# Side-chain substitutions in a minibinder against Leptospira 4a-hydroxytetrahydrobiopterin dehydratase

The target was 4a-hydroxytetrahydrobiopterin dehydratase from Leptospira. The binding site comprised a largely hydrophobic helix face, a neighbouring strand and loops, including one near the C-terminus.

Target sequence: MKRNYQMLREEEIQSILQKYPEWQRIQNGNVSHFYLERKFSSFTDAFLFLTKIAFVSESLDHHAEIWNVYNLVRLTLYTHDVKGLTKTDEAFIEEVMKPNFATA

Starting 92-residue minibinder: MKIVHTIPGFDIERFKREVLEKEKGLDYLTKDSAKAIVDSFEKAVNSPPGEEFAGLLTSKGSEYLFKVKLLSISPDGKTHKFLIDFRLSKPN

Computed backbone of the complex, before any changes:
């Protein structure tokens, strides 16, 4: 399956990080990733957050690397096919950072 | 999307109660979806490890197939490991 990815410009990356200061830019080798770490008061809170992540990931067909132990969650996000940060990564962050989804 | 959860001190009755209480504050999780989640976990913990249980979730008009499998319980009985799978089955 082929997807058309649009690389983020440097100014766009900085704008995202300023808008959502909980997200960070990290390097894994020569490739930038977006990174989020959250610690929850319980496993249930972490699980419910990851459920939202799953809905967003499946809806966008775009998935973060997820690390979870009990109440600690780490998300690492980038676009593997182009080894960089794209508009799809931005869309993921925008959805995750919205207030809760409205129920249908 | 597959997630492995390792949960020290997992208690199915506490998990069920907390999910059902917290769903009221979550716009992305319907009451029926929360029930499907807790029912699937309950079946998994009451069955031998390795058995898979499924539920249908809805969020913002889309349908997702939710699956849960108990992978293991630690020798002391306190730590549960689950495999969770979410897949979009019907887009909005």
């Amino acid at each position: 399956m082929k997807r058309n990815y649009q690389m983020l410009r440097e100014e766009e990356i900085q704008s995202i990080l300023q808008k959502y200061p909980e997200w960070q830019r990290i390097q894994n080798g020569n490739v930038s990733h977006f990174y989020l770490e959250r610690k929850f008061s319980s496993f249930t809170d972490a699980f419910l957050f990851l459920t939202k992540i799953a809905f967003v990931s499946e809806s966008l067909d775009h998935h973060a690397e997820i690390w979870n132990v009990y109440n600690l969650v780490r998300l690492t996000l980038y676009t593997h096919d182009v080894k960089g940060l794209t508009k799809t990564d931005e869309a993921f962050i925008e959805e995750v950072m919205k207030p809760n989804f409205a129920t249908a | 999307m597959k997630i492995v959860h390792t949960i020290p001190g997992f208690d199915i009755e506490r998990f069920k109660r907390e999910v059902l209480e917290k769903e009221k504050g979550l716009d992305y999780l319907t009451k029926d979806s929360a029930k499907a989640i807790v029912d699937s976990f309950e079946k998994a913990v009451n069955s031998p490890p390795g058995e898979e249980f499924a539920g249908l979730l809805t969020s913002k008009g889309s349908e997702y197939l939710f699956k849960v499998k108990l992978l293991s319980i630690s020798p002391d009985g306190k730590t549960h490991k689950f495999l969770i799978d979410f897949r979009l089955s019907k887009p909005n």

All structures and outcomes here were computed predictions, with no experimental check. Each variant was compared with its parent, the best design up to that point, and replaced it only if it ranked better. Target residues are labelled as such; all others belong to the binder.

## R87K

Arg87, in strand 4, only grazed target Glu58. Changing it to lysine was predicted to be harmless, and the parent stayed. Lys87 made the same marginal contact, so the form of the positive charge probably mattered little.

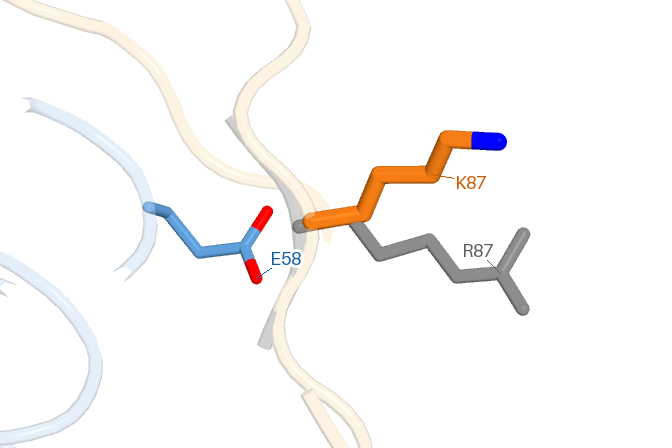
R87K beside target Glu58, with the old side chain gray, the new one orange and target residues blue. Only one of the repeated predictions is pictured each time, with dashes for its possible hydrogen bonds; the description keeps to bonds found in a majority of the models.

## I7V

In strand 1, Ile7 lay against target Phe43 and Tyr70. Valine was predicted to be helpful and was carried forward. It kept both contacts, while binder Phe10 now reached target Phe43. Trimming one carbon may have let the surrounding rings settle together.

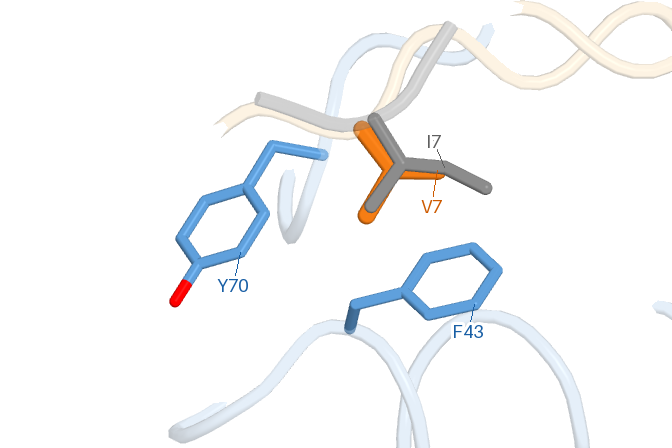
I7V with target Phe43 and Tyr70.

## G50N

Loop residue Gly50 had no lasting contact with the target. Asparagine was predicted to make no difference and was not kept. It too stayed clear of the interface.

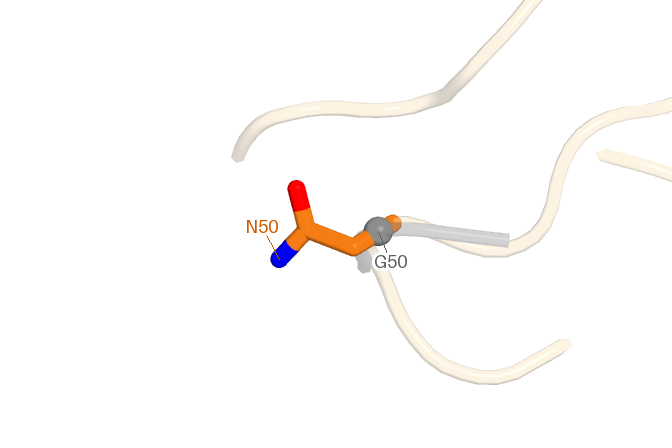
G50N, with no target residue near enough to draw.

## V19Q, K22S and R87G

In helix 1, Val19 brushed target Thr44 and Leu48, while Lys22 rested on target Leu48 and formed a salt bridge with target Asp45. Arg87 grazed target Glu58. Together the substitutions were predicted to be very harmful.

Gln19 met target Thr44 and Gly87 remained marginal, but Ser22 lost its hold and Leu26 came off target Leu48. Lys24 took over the salt bridge, so the lost hydrophobic cover may have mattered more than charge. Glycine could also have weakened strand 4.

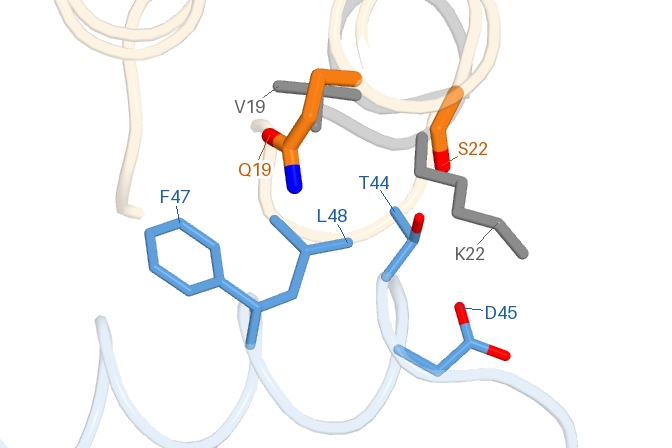
V19Q and K22S with target Thr44, Asp45, Phe47 and Leu48.

## P8Y, G25S and S89I

Pro8 in strand 1 touched target Tyr70, Gly25 in helix 1 skimmed target Asn100 and Phe101, and Ser89 in strand 4 had no steady partner. The combination was predicted to be helpful and became the parent.

Tyr8 covered target Val69 as well as Tyr70, and Thr6 also reached that valine. Ser25 and Ile89 added no contacts. Broader packing along the target strand was a plausible cause, although P8Y was never tested alone.

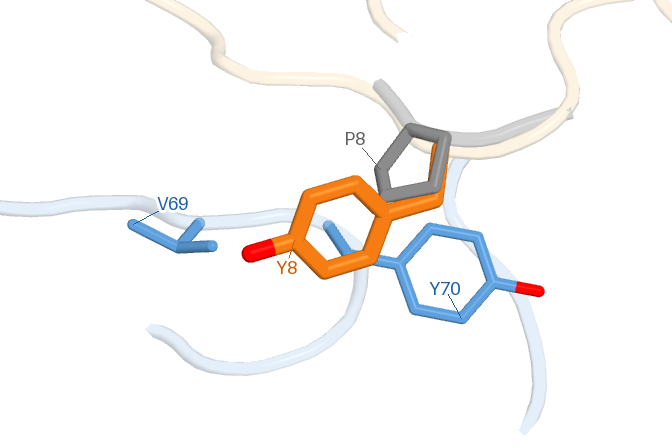
P8Y with target Val69 and Tyr70.

## Y64S

From strand 3, Tyr64 lay against target Phe55 and Glu58 and hydrogen-bonded to target Ser59. Serine was predicted to be very harmful. It scarcely reached target Phe55, suggesting that a hydroxyl was of little use without the ring that positioned it and supplied the packing.

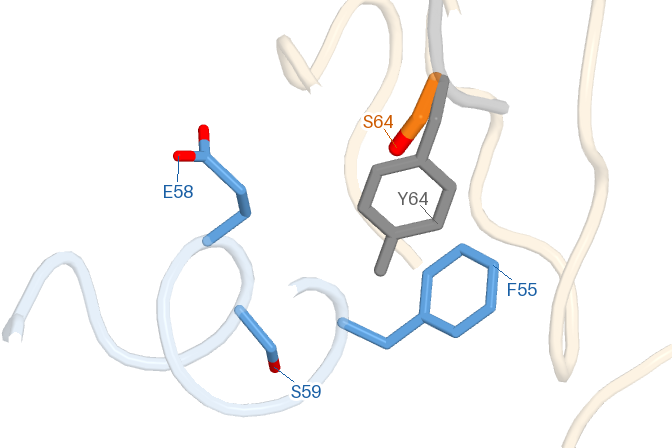
Y64S with target Phe55, Glu58 and Ser59.

## M1T, V4Y and Y28W

In strand 1, Met1 nestled among target Ala54, Ser57, His63 and Ile66, and Val4 grazed target Asn68. Loop residue Tyr28 touched target Lys52, Phe55 and Asn100 and hydrogen-bonded to the target's Leu48 backbone. The set was predicted to be harmless but was not kept.

Thr1 hydrogen-bonded to target Glu58 and His63, and Tyr4 stayed peripheral. Trp28 spread over target Leu48, Thr51, Lys52 and Phe55 and hydrogen-bonded to target Asn100. These interactions may have offset those lost.

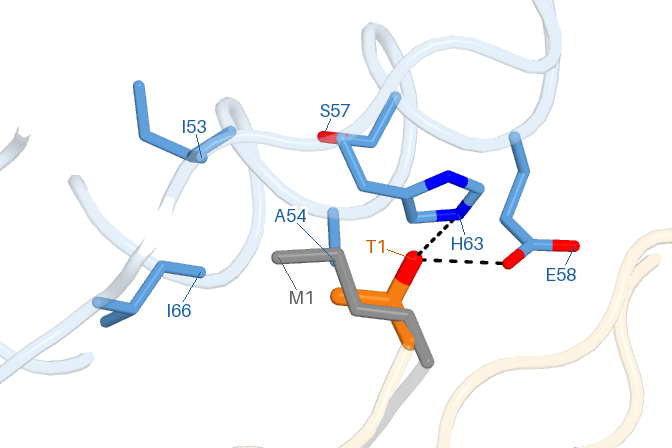
M1T with target Ala54, Ser57, Glu58, His63 and Ile66.

## L88H

Leu88, in strand 4, leaned on target Glu58 and hydrogen-bonded to it through the binder backbone. The prediction for histidine was neutral. Both interactions survived, probably because neither required leucine's particular shape.

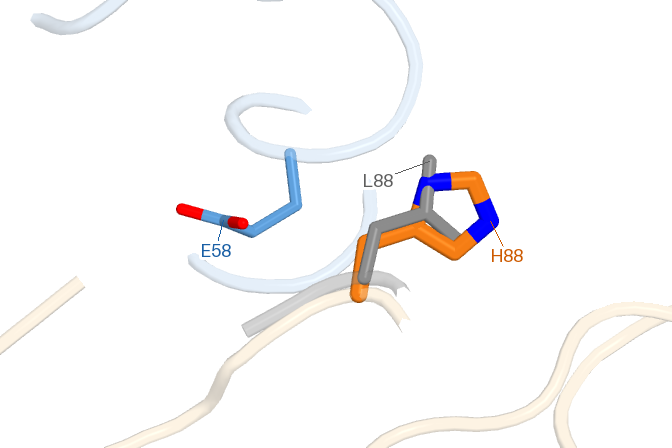
L88H with target Glu58.

## Y64Q

Glutamine replaced the tyrosine that contacted target Phe55, Glu58 and Ser59. The predicted effect was severely harmful. Gln64 touched target Phe55 and hydrogen-bonded to the target's Ala54 backbone but lost the other two partners, and Met1 shed contacts too. As with serine, polarity apparently could not replace the ring.

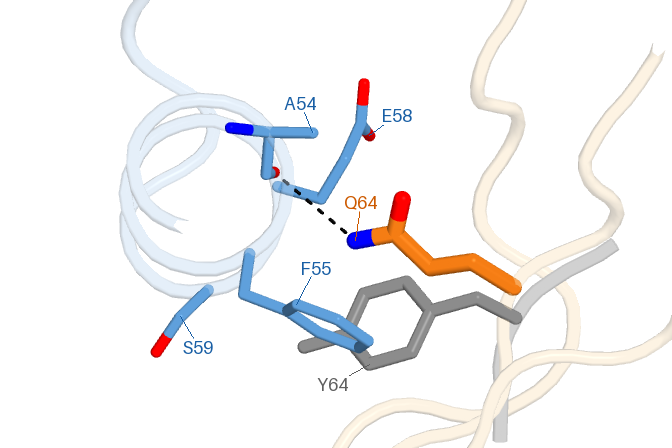
Y64Q with target Ala54, Phe55, Glu58 and Ser59.

## L88K

This variant put lysine in place of Leu88, against target Glu58. It was predicted to be harmless, with no gain. The packing and backbone hydrogen bond remained, but no salt bridge appeared despite the opposite charges.

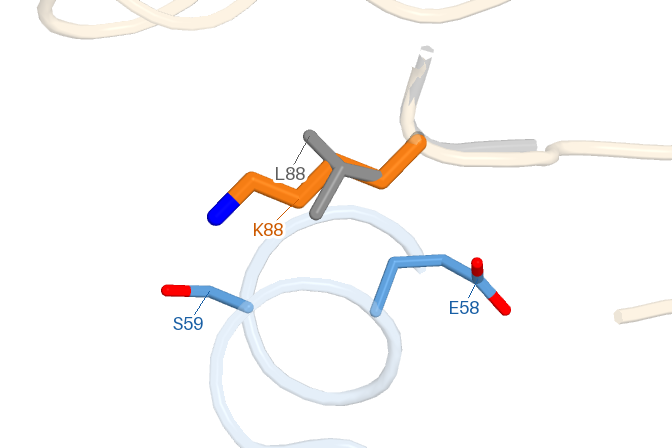
L88K with target Glu58 and Ser59.

## H5F

His5, in strand 1, sat against target Phe43, Phe47 and Leu50 and hydrogen-bonded to target Asn68. Phenylalanine was predicted to be neutral. It packed against all of them without the hydrogen bond, suggesting that a ring filling this space was sufficient.

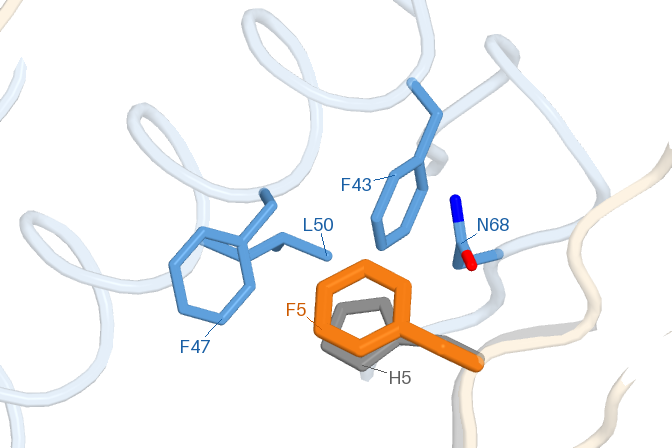
H5F with target Phe43, Phe47, Leu50 and Asn68.

## D39S

Asp39 in helix 2 had no stable target contact. Serine was predicted to be harmless. It made no contact either, so the charge was probably irrelevant to the interface.

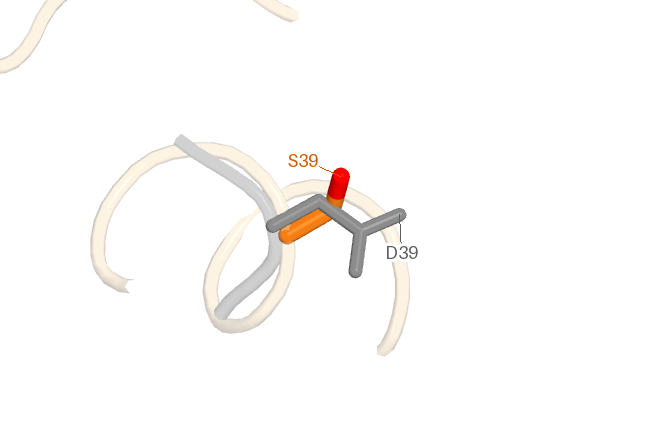
D39S, with no target residue close enough to show.

## L57I

Strand 2 placed Leu57 against target Phe55. Swapping in isoleucine had no appreciable predicted effect. The contact persisted, so either branching pattern seemed to suit the target's ring.

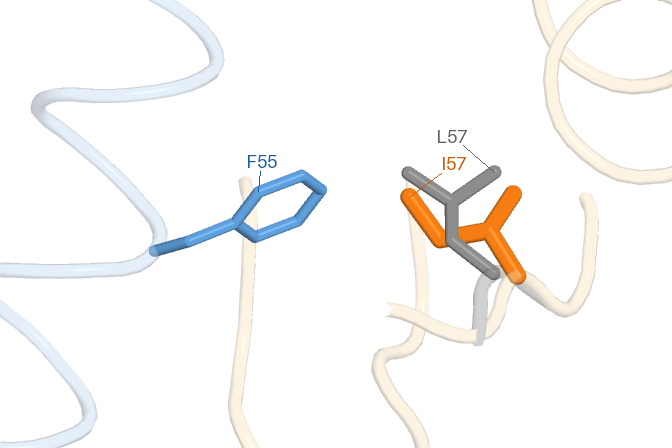
L57I with target Phe55.

## Y28I

Tyr28 hydrogen-bonded to the target's Leu48 backbone and packed against target Lys52, Phe55 and Asn100. Isoleucine was predicted to be harmful.

Ile28 touched target Lys52, Phe55 and Phe101 but made no hydrogen bond, and Asp27 lost its backbone bond to target Asn100. Given the tolerated tryptophan variant, this position probably favored a large ring with a hydrogen-bond donor.

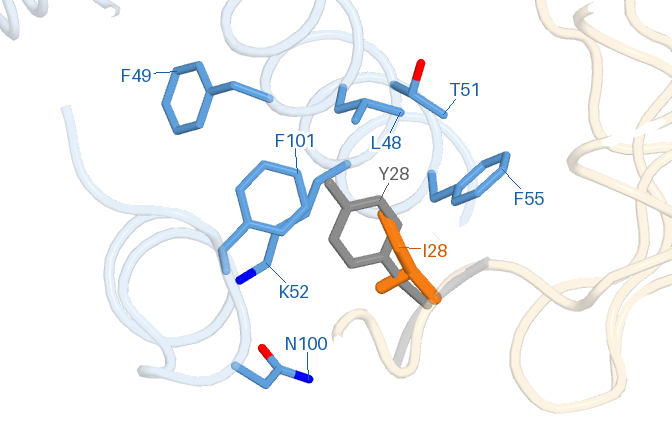
Y28I with target Leu48, Lys52, Phe55, Asn100 and Phe101.

## E18Q

Glu18, in helix 1, touched and hydrogen-bonded to target Thr44. The change to glutamine was predicted to be harmless. The amide kept both interactions, which apparently needed no negative charge.

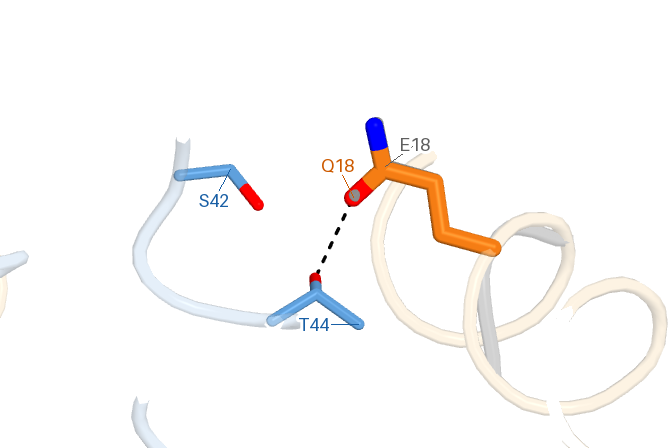
E18Q with target Ser42 and Thr44.

## F10V, Y28F and L88F

Loop residue Phe10 touched target Phe43, Tyr28 hydrogen-bonded to the target's Leu48 backbone, and Leu88 held target Glu58. Changing all three was predicted to be very harmful.

Val10 fell short of the target. Phe28 still packed but lacked the bonding hydroxyl, and Phe88 lost the backbone bond to target Glu58. Any of these losses could have contributed.

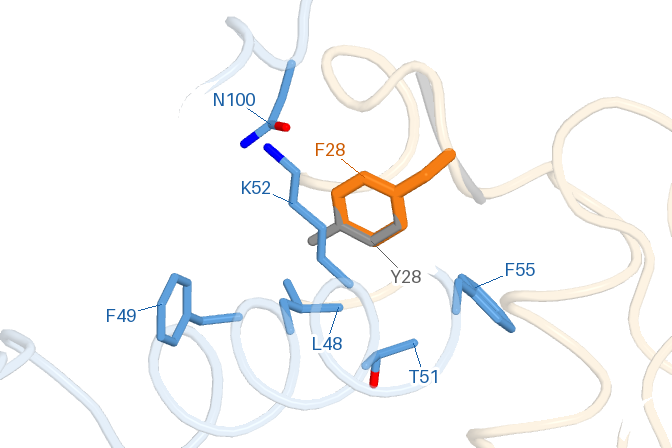
Y28F with target Leu48, Thr51, Lys52, Phe55 and Asn100.

## I84T

Ile84, in strand 4, made no consistent target contact. Threonine was predicted to be helpful, and this variant became the parent.

Thr84 only brushed target Phe47, so its own contacts did not explain the gain. Phe86 now reached that ring, and Thr6 gained a backbone hydrogen bond with target Asn68, perhaps through a small adjustment of the sheet.

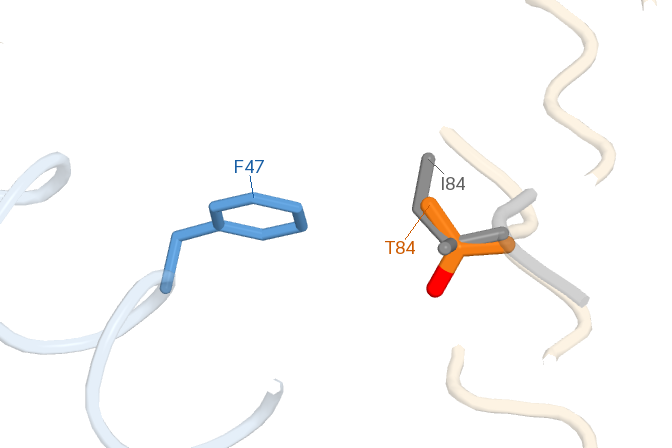
I84T with target Phe47.

## V7F, K22M and L88R

Val7 touched target Phe43, Lys22 paired with target Asp45 while lying on target Leu48, and Leu88 met target Glu58. This combination was predicted to be harmful.

Phe7 extended to target Phe47, while His5 lost target Phe43. Met22 kept packing without the salt bridge, and Arg88 preserved leucine's contacts. Crowding in strand 1 or the lost charge pair may have been responsible.

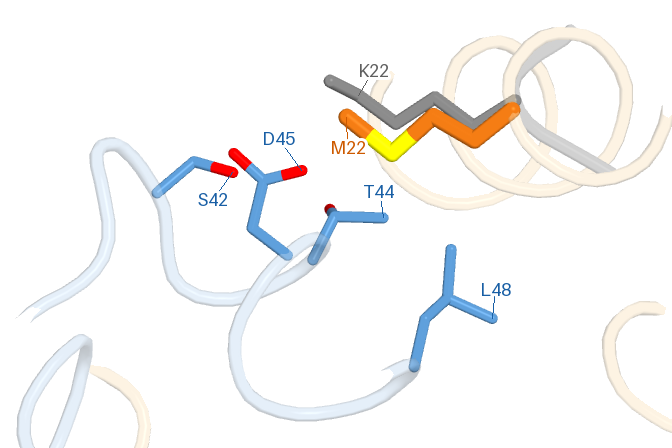
K22M with target Ser42, Thr44, Asp45 and Leu48.

## R14Q, S25G and L83K

Arg14 in helix 1 and Leu83 in strand 4 lacked steady target contacts, whereas Ser25 shared a backbone hydrogen bond with target Ala102. The three substitutions were predicted to be harmless overall, and the parent stayed.

Gln14 and Lys83 remained uninvolved. Gly25 lost the bond and only skimmed target Asn100 and Phe101, suggesting that this peripheral link was dispensable.

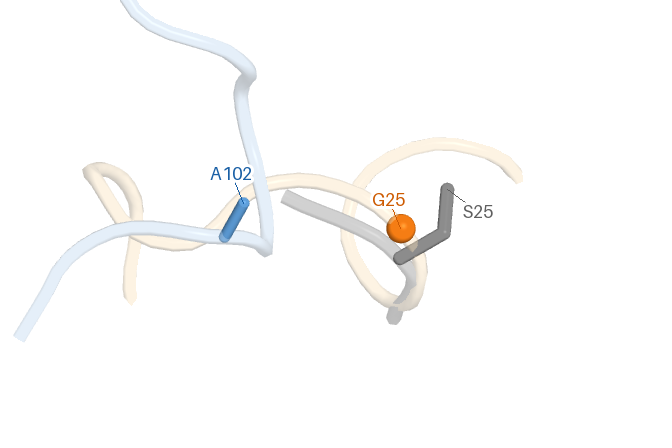
S25G with target Ala102.

## The resulting design

The best design was the I84T variant, which also carried I7V, P8Y, G25S and S89I. It ranked far above the start, and its interface was predicted with confidence.

Final sequence: MKIVHTVYGFDIERFKREVLEKEKSLDYLTKDSAKAIVDSFEKAVNSPPGEEFAGLLTSKGSEYLFKVKLLSISPDGKTHKFLTDFRLIKPN

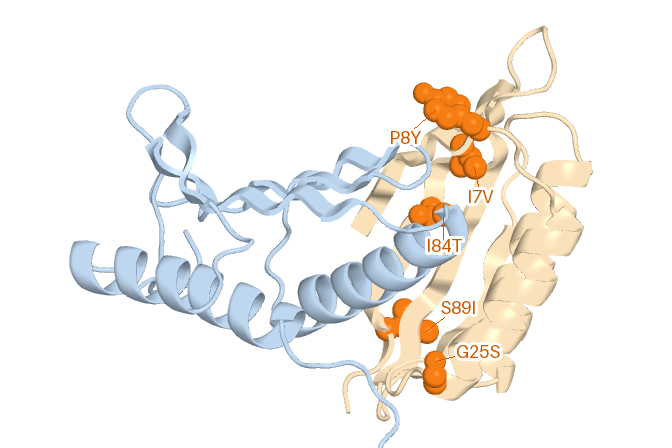
The final complex, with the target pale blue, the binder pale orange and side chains that differ from the start as orange spheres.

## What this target wants from a binder

The predictions favored hydrophobic cover along the target helix. Target Phe43 and Phe47 were surrounded by binder His5, Val7, Phe10, Phe15, Ile37, Phe41, Phe66 and Phe86. Around target Phe55, the preference was for rings that could also hydrogen-bond: tyrosine at binder position 64, and tyrosine or possibly tryptophan at 28.

Binder strand 1 paired with target Asn68 and Tyr70 through the Thr6 backbone, and did best with valine at 7 and, as part of a combined change, tyrosine at 8. Threonine was favored over isoleucine at 84. At the polar rim, the favored design placed Lys22 by target Asp45 and a hydrogen-bonding side chain at 18 by target Thr44. Position 88 bonded through its backbone and accepted leucine, histidine or lysine.

The predictions argued most clearly against serine or glutamine at 64 and isoleucine at 28. Combined changes also suggested caution about replacing Lys22, shrinking Phe10 or enlarging Val7.